# Designing a nanobody against a Terriglobia amidohydrolase

The nanobody covers a patch of a Terriglobia amidohydrolase where strands bearing hydrophobic side chains meet loops with exposed backbone and a lysine. All structures and mutation effects here are computed, not measured.

Target sequence: MSRSILLLIAALLVSCGSPSAPSPVKVIVGAQLDPGHDRPRLEHSVIVIREGKFEAVGPQASTPVPKGAQITSGMGKLITPAPSSALIAAGEPADLVLRNAATKSAEMIMHDGEWLK

Starting nanobody: QVQLQESGGGLVQAGGSLRLSCATSTHISSLNFMAWFRQAPGKEREFVAVLLVFGDYTDYANSVKNRFTISRDNAKNTVYLQMNSLKPEDTAVYYCAARSGDGNVWDANSYANWGQGTQVTVSS

A model of the two together, with the target as the first chain:
Amino acid sequence: MSRSILLLIAALLVSCGSPSAPSPVKVIVGAQLDPGHDRPRLEHSVIVIREGKFEAVGPQASTPVPKGAQITSGMGKLITPAPSSALIAAGEPADLVLRNAATKSAEMIMHDGEWLK
Amino acid sequence: QVQLQESGGGLVQAGGSLRLSCATSTHISSLNFMAWFRQAPGKEREFVAVLLVFGDYTDYANSVKNRFTISRDNAKNTVYLQMNSLKPEDTAVYYCAARSGDGNVWDANSYANWGQGTQVTVSS
Repeated sequence: MSRSILLLIAALLVSCGSPSAPSPVKVIVGAQLDPGHDRPRLEHSVIVIREGKFEAVGPQASTPVPKGAQITSGMGKLITPAPSSALIAAGEPADLVLRNAATKSAEMIMHDGEWLK
Repeated sequence: QVQLQESGGGLVQAGGSLRLSCATSTHISSLNFMAWFRQAPGKEREFVAVLLVFGDYTDYANSVKNRFTISRDNAKNTVYLQMNSLKPEDTAVYYCAARSGDGNVWDANSYANWGQGTQVTVSS
């Protein structure tokens, strides 16, 4: 085995010792949701995002919010797939567009569970 | 800047009830999160209850679940904590907190706006 492979392994081990927090669970509460693939719109949704993927997507009334999550209010917002051909559902990559619900204008984009703007 | 003022604390016997109030200087509908925390002597401030203003979602610390109820009155710009079946271990200074941005609503460090606190003492 080359010494370059060992250096890559050592670098990964150093990263594992970092005191920085792991990626937090993110939750968006209360947004209108168009999940894509002709699935019905949700007027008030909860979207749970863990480690770059949707963990849960459902109606606000029946979708639990994990304690300790980073909560974003979806008040007055519409969530749509990114790209438009994608599906927002449990197990899918956490990619979405956050829009003003009244104007439909895009405000923020999420990629792999991280806000880009 | 949101100003918060707690009231309703006092001395009560175990098994009794109190209702705390938190008056806000702004419309509650302009806030995303309202919460109660408490701090016993020698302890860190701990989460008690939270209200997400949109959708009426609430959550509670396990130690107070089914005994405490957070609620609001938008007309009075006031959030309440109804505390029933009080125990001596509920003795603490109770703080109201508010946040308009996103965050971990169970973590005291996520709140920038705090009241001055109100003492609750539960005698055995």

Residues are numbered sequentially along each chain, without an antibody numbering scheme. Mutations are always in the binder. Each variant is built on and compared with the current lead, initially the starting nanobody.

## Variant 1

Problem: N32, in CDR1, only grazes target S73. Would the N32S variant be expected to bind less well than the current lead?

Solution: No, comparable binding is expected, and the lead stays. Serine makes no steady contact, but there was apparently little to lose.

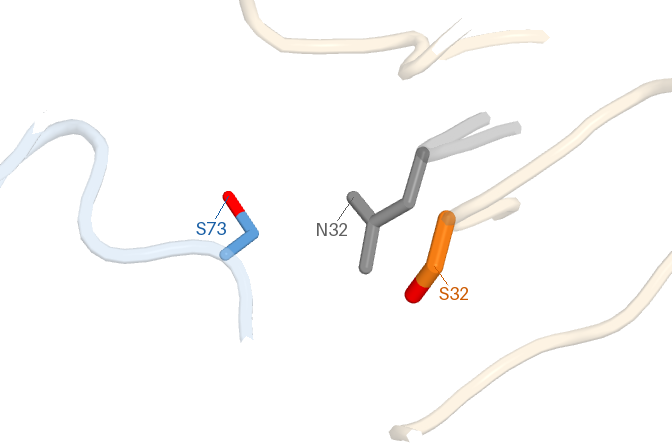
N32S near target S73, with the old side chain gray, the new one orange and target residues blue. Throughout, dashed lines are the polar contacts of just the one model drawn; the text follows the consensus of the predictions, so the two can differ.

## Variant 2

Problem: In CDR2, L52 rests against target V29 and I71, and Y57 against target V65. Are L52F and Y57R together expected to increase affinity?

Solution: Yes, a large increase is expected, and this becomes the current lead. F52 touches target V29 and V65. R57 keeps the V65 contact and hydrogen-bonds to the target backbone at Q60 and T63, while binder D102 gains a bond to the backbone of target S73. Arginine's long reach and hydrogen-bond donors plausibly suit this loop, though the pair shares the credit.

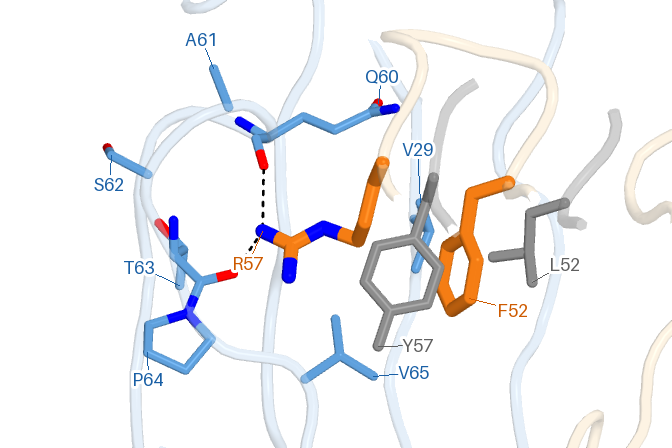
L52F and Y57R with target V29, Q60, T63 and V65.

## Variant 3

Problem: In the current lead, N32 hydrogen-bonds to target S73, and R57 grips the target's Q60–V65 loop. Is a variant with N32T and R57A predicted to bind worse?

Solution: Yes, it is predicted to be much worse, with no reliable binding pose. Alanine cannot replace arginine's hydrogen bonds, but N32T may also contribute.

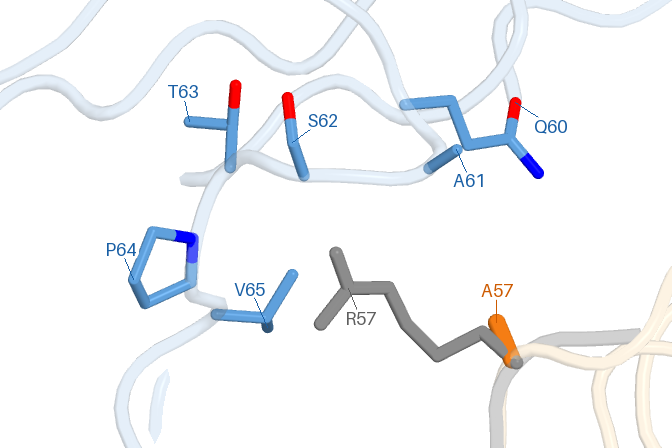
R57A overlaid on the lead's pose, beside target Q60 through V65.

## Variant 4

Problem: R57 bonds to the backbone of target Q60 and T63. Does R57Y, restoring the original tyrosine, strengthen the predicted hold?

Solution: No, predicted binding gets far weaker, and the pose becomes uncertain. F52 is still present, so it is insufficient alone, and arginine's bonds likely matter greatly.

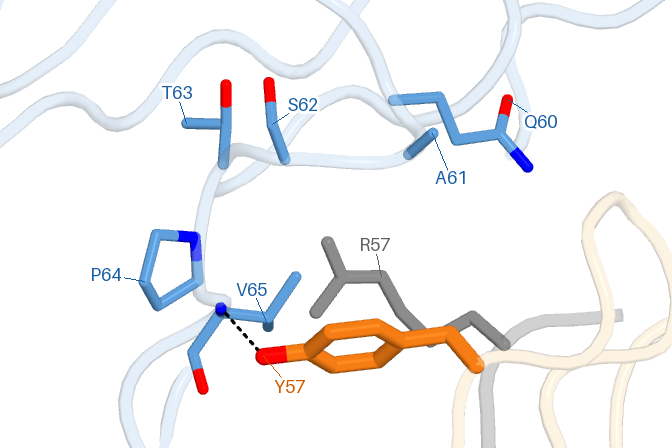
R57Y beside target Q60 through V65.

## Variant 5

Problem: Near R57 and its backbone bonds, CDR2's D59 forms a salt bridge with target K67. What happens to predicted binding with R57V and D59N?

Solution: Predicted binding deteriorates sharply, and no dependable pose emerges. Valine lacks side-chain donors and asparagine lacks charge, so either loss could be responsible.

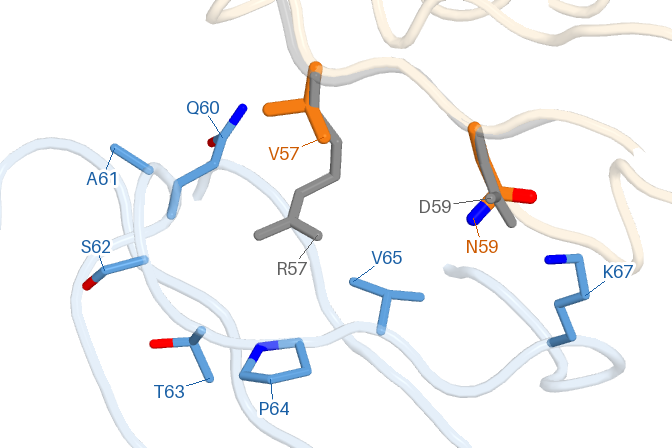
R57V and D59N overlaid on the lead's pose, with target Q60, T63, V65 and K67.

## Variant 6

Problem: N32 touches and hydrogen-bonds to target S73. Would the N32F variant be expected to bind less well than the current lead?

Solution: Yes, it is predicted to bind more weakly. Phenylalanine still touches S73 but cannot bond to it, suggesting that bulk is a poor substitute for polarity here.

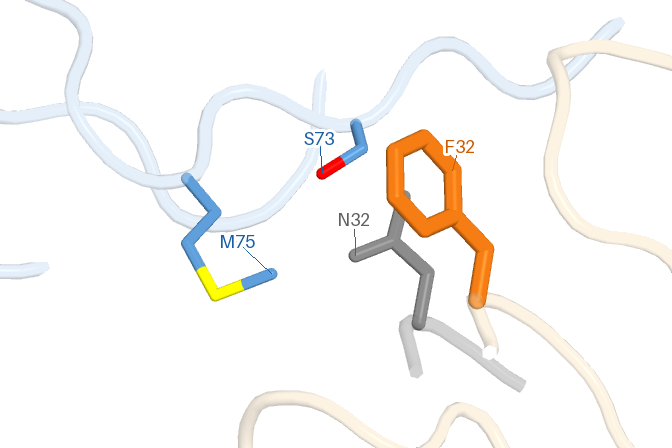
N32F with target S73 and M75.

## Variant 7

Problem: N104, in CDR3, lies against target G68 and hydrogen-bonds to its backbone. Is N104Q expected to increase affinity?

Solution: No, little change is expected, and the lead stays. Glutamine still touches G68 without the bond, and binder V105 loses contact with target I71. That hydrogen bond seems dispensable.

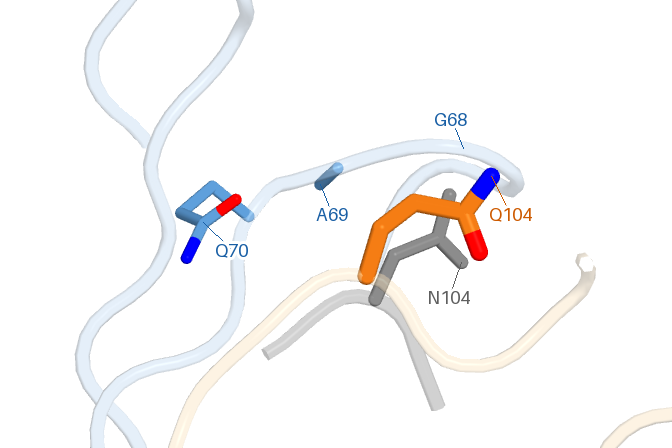
N104Q with target G68, A69 and Q70.

## Variant 8

Problem: N32 bonds to target S73, while CDR2's F54 touches target M75 and makes a backbone hydrogen bond to target Q60. Is a variant with N32Q and F54T predicted to bind worse?

Solution: Yes, it is predicted to be worse. Both bonds survive and binder F33 gains contact with S73, but T54 misses M75. Lost hydrophobic packing is a plausible cause, although neither mutation is isolated.

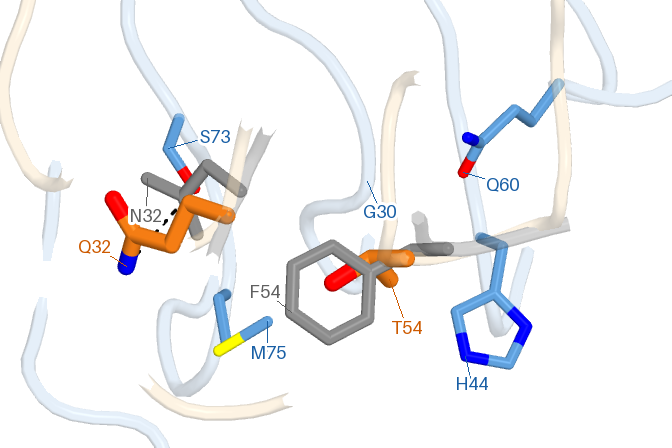
N32Q and F54T with target Q60, S73 and M75.

## Variant 9

Problem: D59 pairs with target K67. CDR3's D102 touches target I71 and T72 and bonds to the backbone of target S73. Do D59S and D102R strengthen the predicted hold?

Solution: No, predicted binding gets much weaker, with no trustworthy pose. Losing the salt bridge, putting a bulky positive group at 102, or both could explain it.

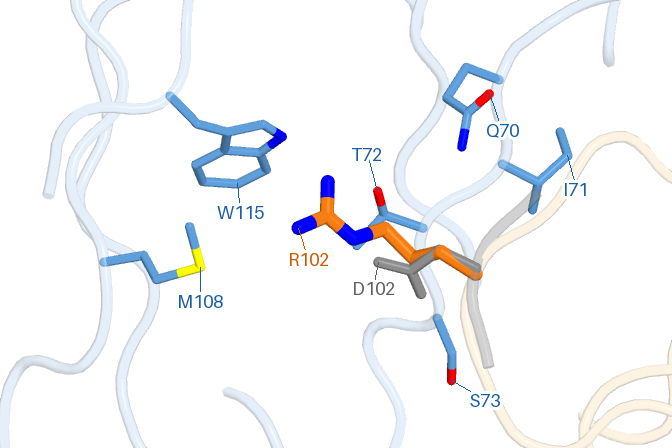
D102R overlaid on the lead's pose, beside target Q70 through S73.

## Variant 10

Problem: G103, in CDR3, pairs backbone to backbone with target I71. What happens to predicted binding with G103D?

Solution: Predicted binding deteriorates severely, and the nanobody cannot be placed with confidence. Such close pairing may need glycine's small size or flexibility.

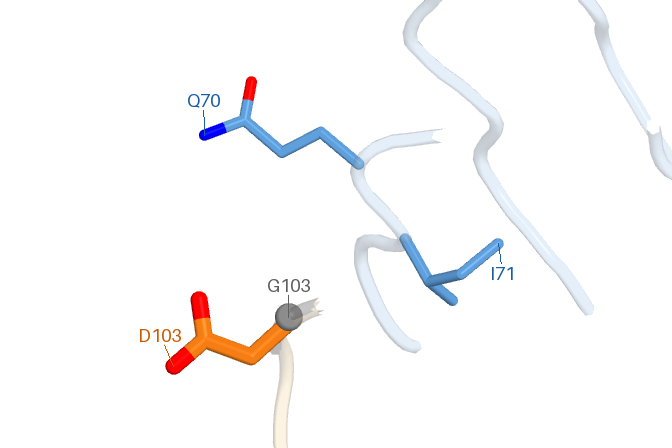
G103D with target Q70 and I71.

## Variant 11

Problem: R57 touches target V65 and bonds to the loop backbone preceding it. Would the R57W variant be expected to bind less well than the current lead?

Solution: Yes, it is expected to bind more weakly. Tryptophan touches target V65 and I71 but loses the backbone bonds. Binder F52 also leaves V65, and binder D102 loses its bond to target S73. Hydrophobic contact apparently cannot replace arginine's polar grip.

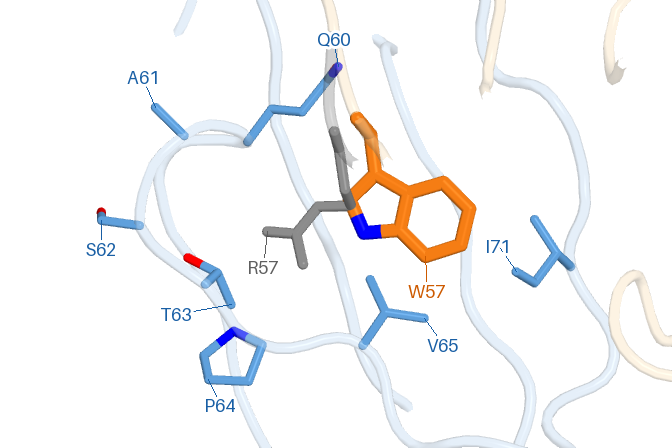
R57W with target Q60, T63, V65 and I71.

## Variant 12

Problem: G55, in CDR2, just brushes target Q60. Is G55L expected to increase affinity?

Solution: No, a decrease is expected. Leucine reaches target V29 and Q60, but binder R57 loses contact with target V65. A side chain this large may push the neighboring residues out of place.

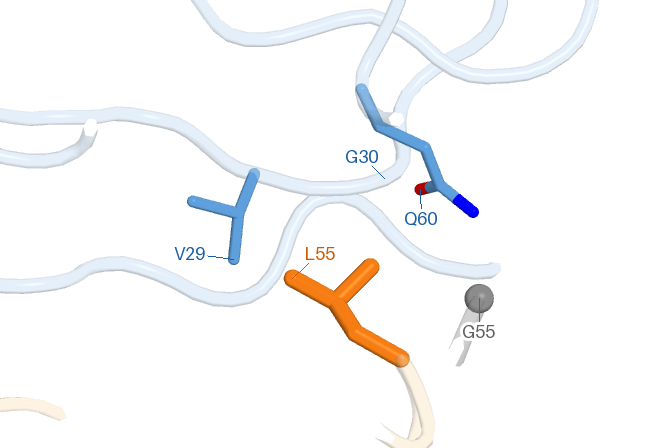
G55L with target V29, G30 and Q60.

## Variant 13

Problem: N104 sits against target G68, bonding to its backbone. Is the N104G variant predicted to bind worse?

Solution: Yes, it is predicted to be far worse, with no convincing pose. Since glutamine was tolerated without the bond, the likelier cause is lost packing or excess flexibility next to binder G103.

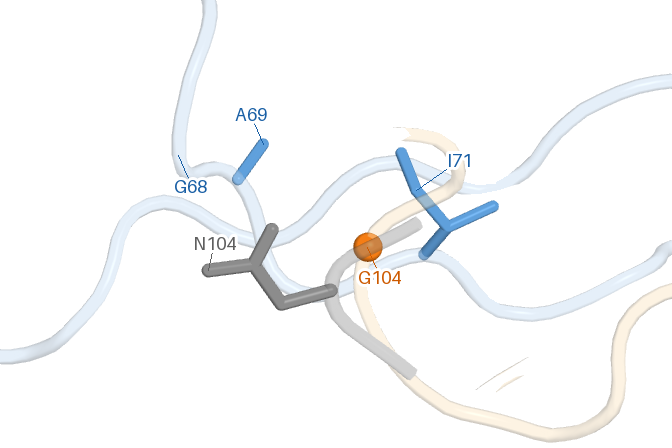
N104G with target G68, A69 and I71.

## Variant 14

Problem: V105, in CDR3, leans on target I71. Does V105P strengthen the predicted hold?

Solution: Yes, predicted binding strengthens, making this the current lead. Proline keeps the I71 contact, binder F54 also reaches I71, and binder G55 gains a backbone hydrogen bond to target Q60. Proline may stiffen CDR3 in a favorable shape.

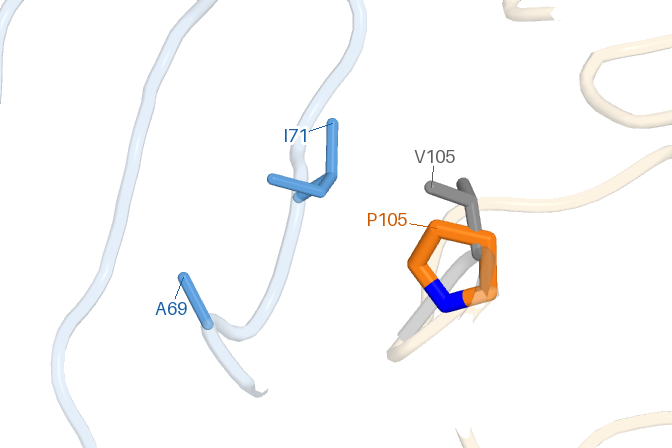
V105P with target A69 and I71.

## Variant 15

Problem: F54 now nestles among target V29, I71, S73 and M75. What happens to predicted binding with F54W?

Solution: Predicted binding deteriorates. Tryptophan touches the same residues, but binder G55 loses its bond to target Q60. The larger ring may displace the CDR2 backbone.

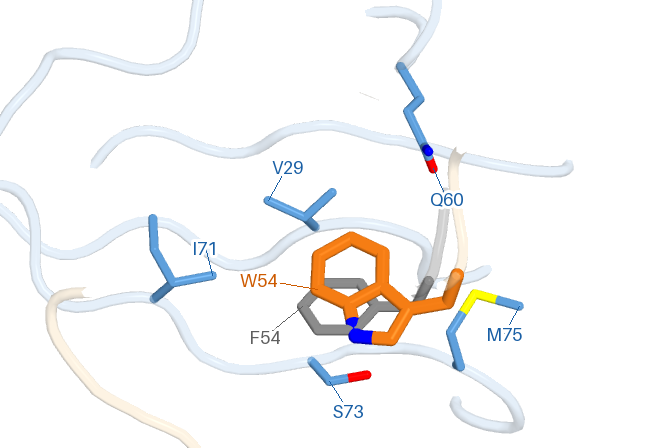
F54W with target V29, Q60, I71, S73 and M75.

## Variant 16

Problem: R57 bonds to the backbone of target Q60 and T63, and G103 to that of target I71. Would a variant with R57K and G103P be expected to bind less well than the current lead?

Solution: Yes, it is predicted to bind much more weakly, and the pose is unresolved. Lysine keeps the charge but not arginine's forked tip, while proline lacks a backbone NH and restricts the loop. Either could be the cause.

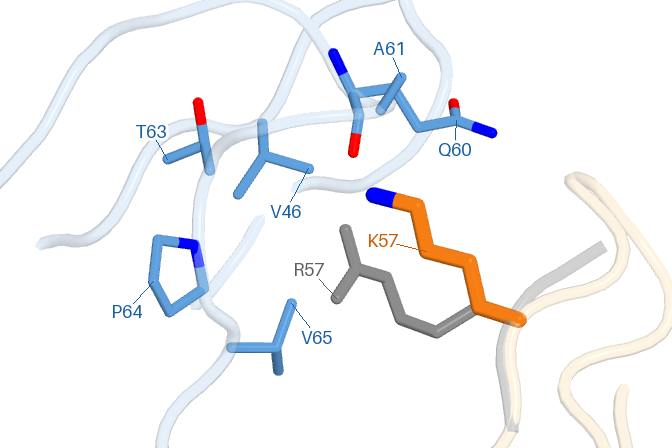
R57K overlaid on the lead's pose, with target V46, Q60, T63 and V65.

## Variant 17

Problem: F33, in CDR1, presses against target I71. Is F33V expected to increase affinity?

Solution: No, a large decrease is expected, with no credible pose. Valine is hydrophobic too, but perhaps too short to reach I71 or support the surrounding loops.

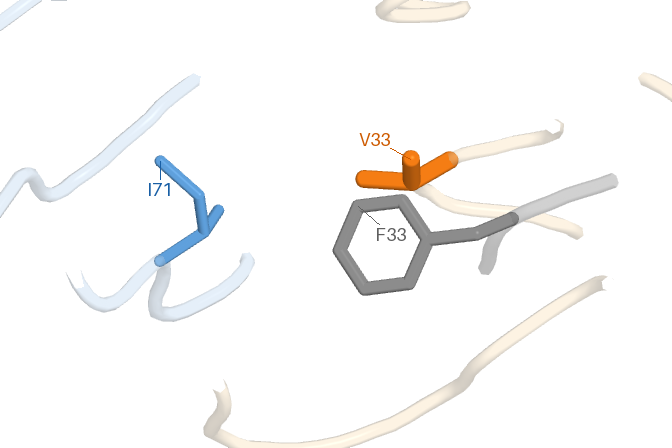
F33V with target I71.

## Variant 18

Problem: G55 now makes a backbone hydrogen bond to target Q60. Is the G55A variant predicted to bind worse?

Solution: No, it is predicted to bind better and becomes the current lead. The bond persists, while binder F54 loses contact with target I71 and binder R57 with target V65. The contacts do not explain the gain. A methyl group may steady the loop without leucine's bulk.

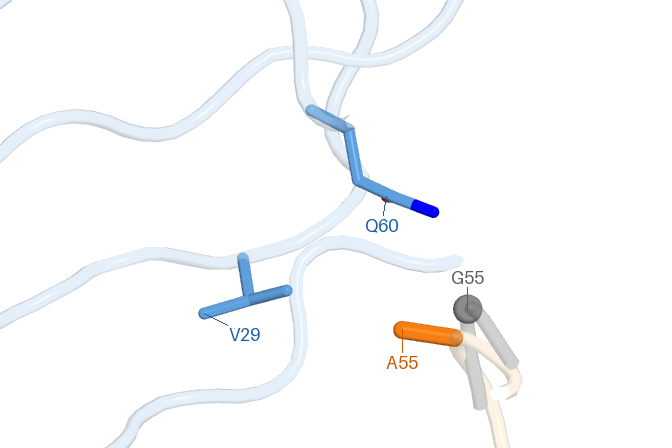
G55A with target V29 and Q60.

## What this target favors

The best design carries L52F, G55A, Y57R and V105P. It has a confidently modelled interface and is predicted to bind far better than the starting nanobody.

Final sequence: QVQLQESGGGLVQAGGSLRLSCATSTHISSLNFMAWFRQAPGKEREFVAVLFVFADRTDYANSVKNRFTISRDNAKNTVYLQMNSLKPEDTAVYYCAARSGDGNPWDANSYANWGQGTQVTVSS

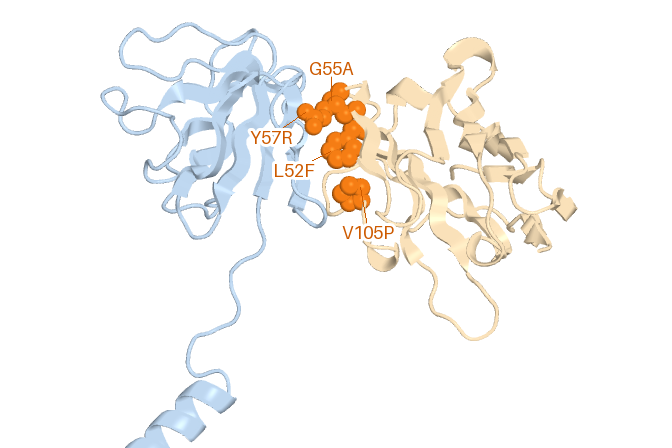
The final complex, with the target pale blue, the binder pale orange and side chains changed from the start as orange spheres.

The predictions favor hydrophobic cover around target I71, supplied by binder F33, F52, P105 and W106. W106, never varied, also spans target V65 through A69. Phenylalanine at binder 54 suits target V29, S73 and M75.

Around that core, they favor bonds to the target's backbone: arginine at binder 57 for Q60 and T63, and glycine at 103 for I71. Binder 55 does best with alanine, 104 accepts either amide side chain, and 32 fares better with asparagine than phenylalanine. Binder D59, paired with target K67, and D102, bonded to target S73, are sensible to keep, though neither was changed alone.

The predictions argue against aromatics at binder 57, tryptophan at 54, leucine at 55, aspartate at 103, and shrinking 33 to valine or 104 to glycine.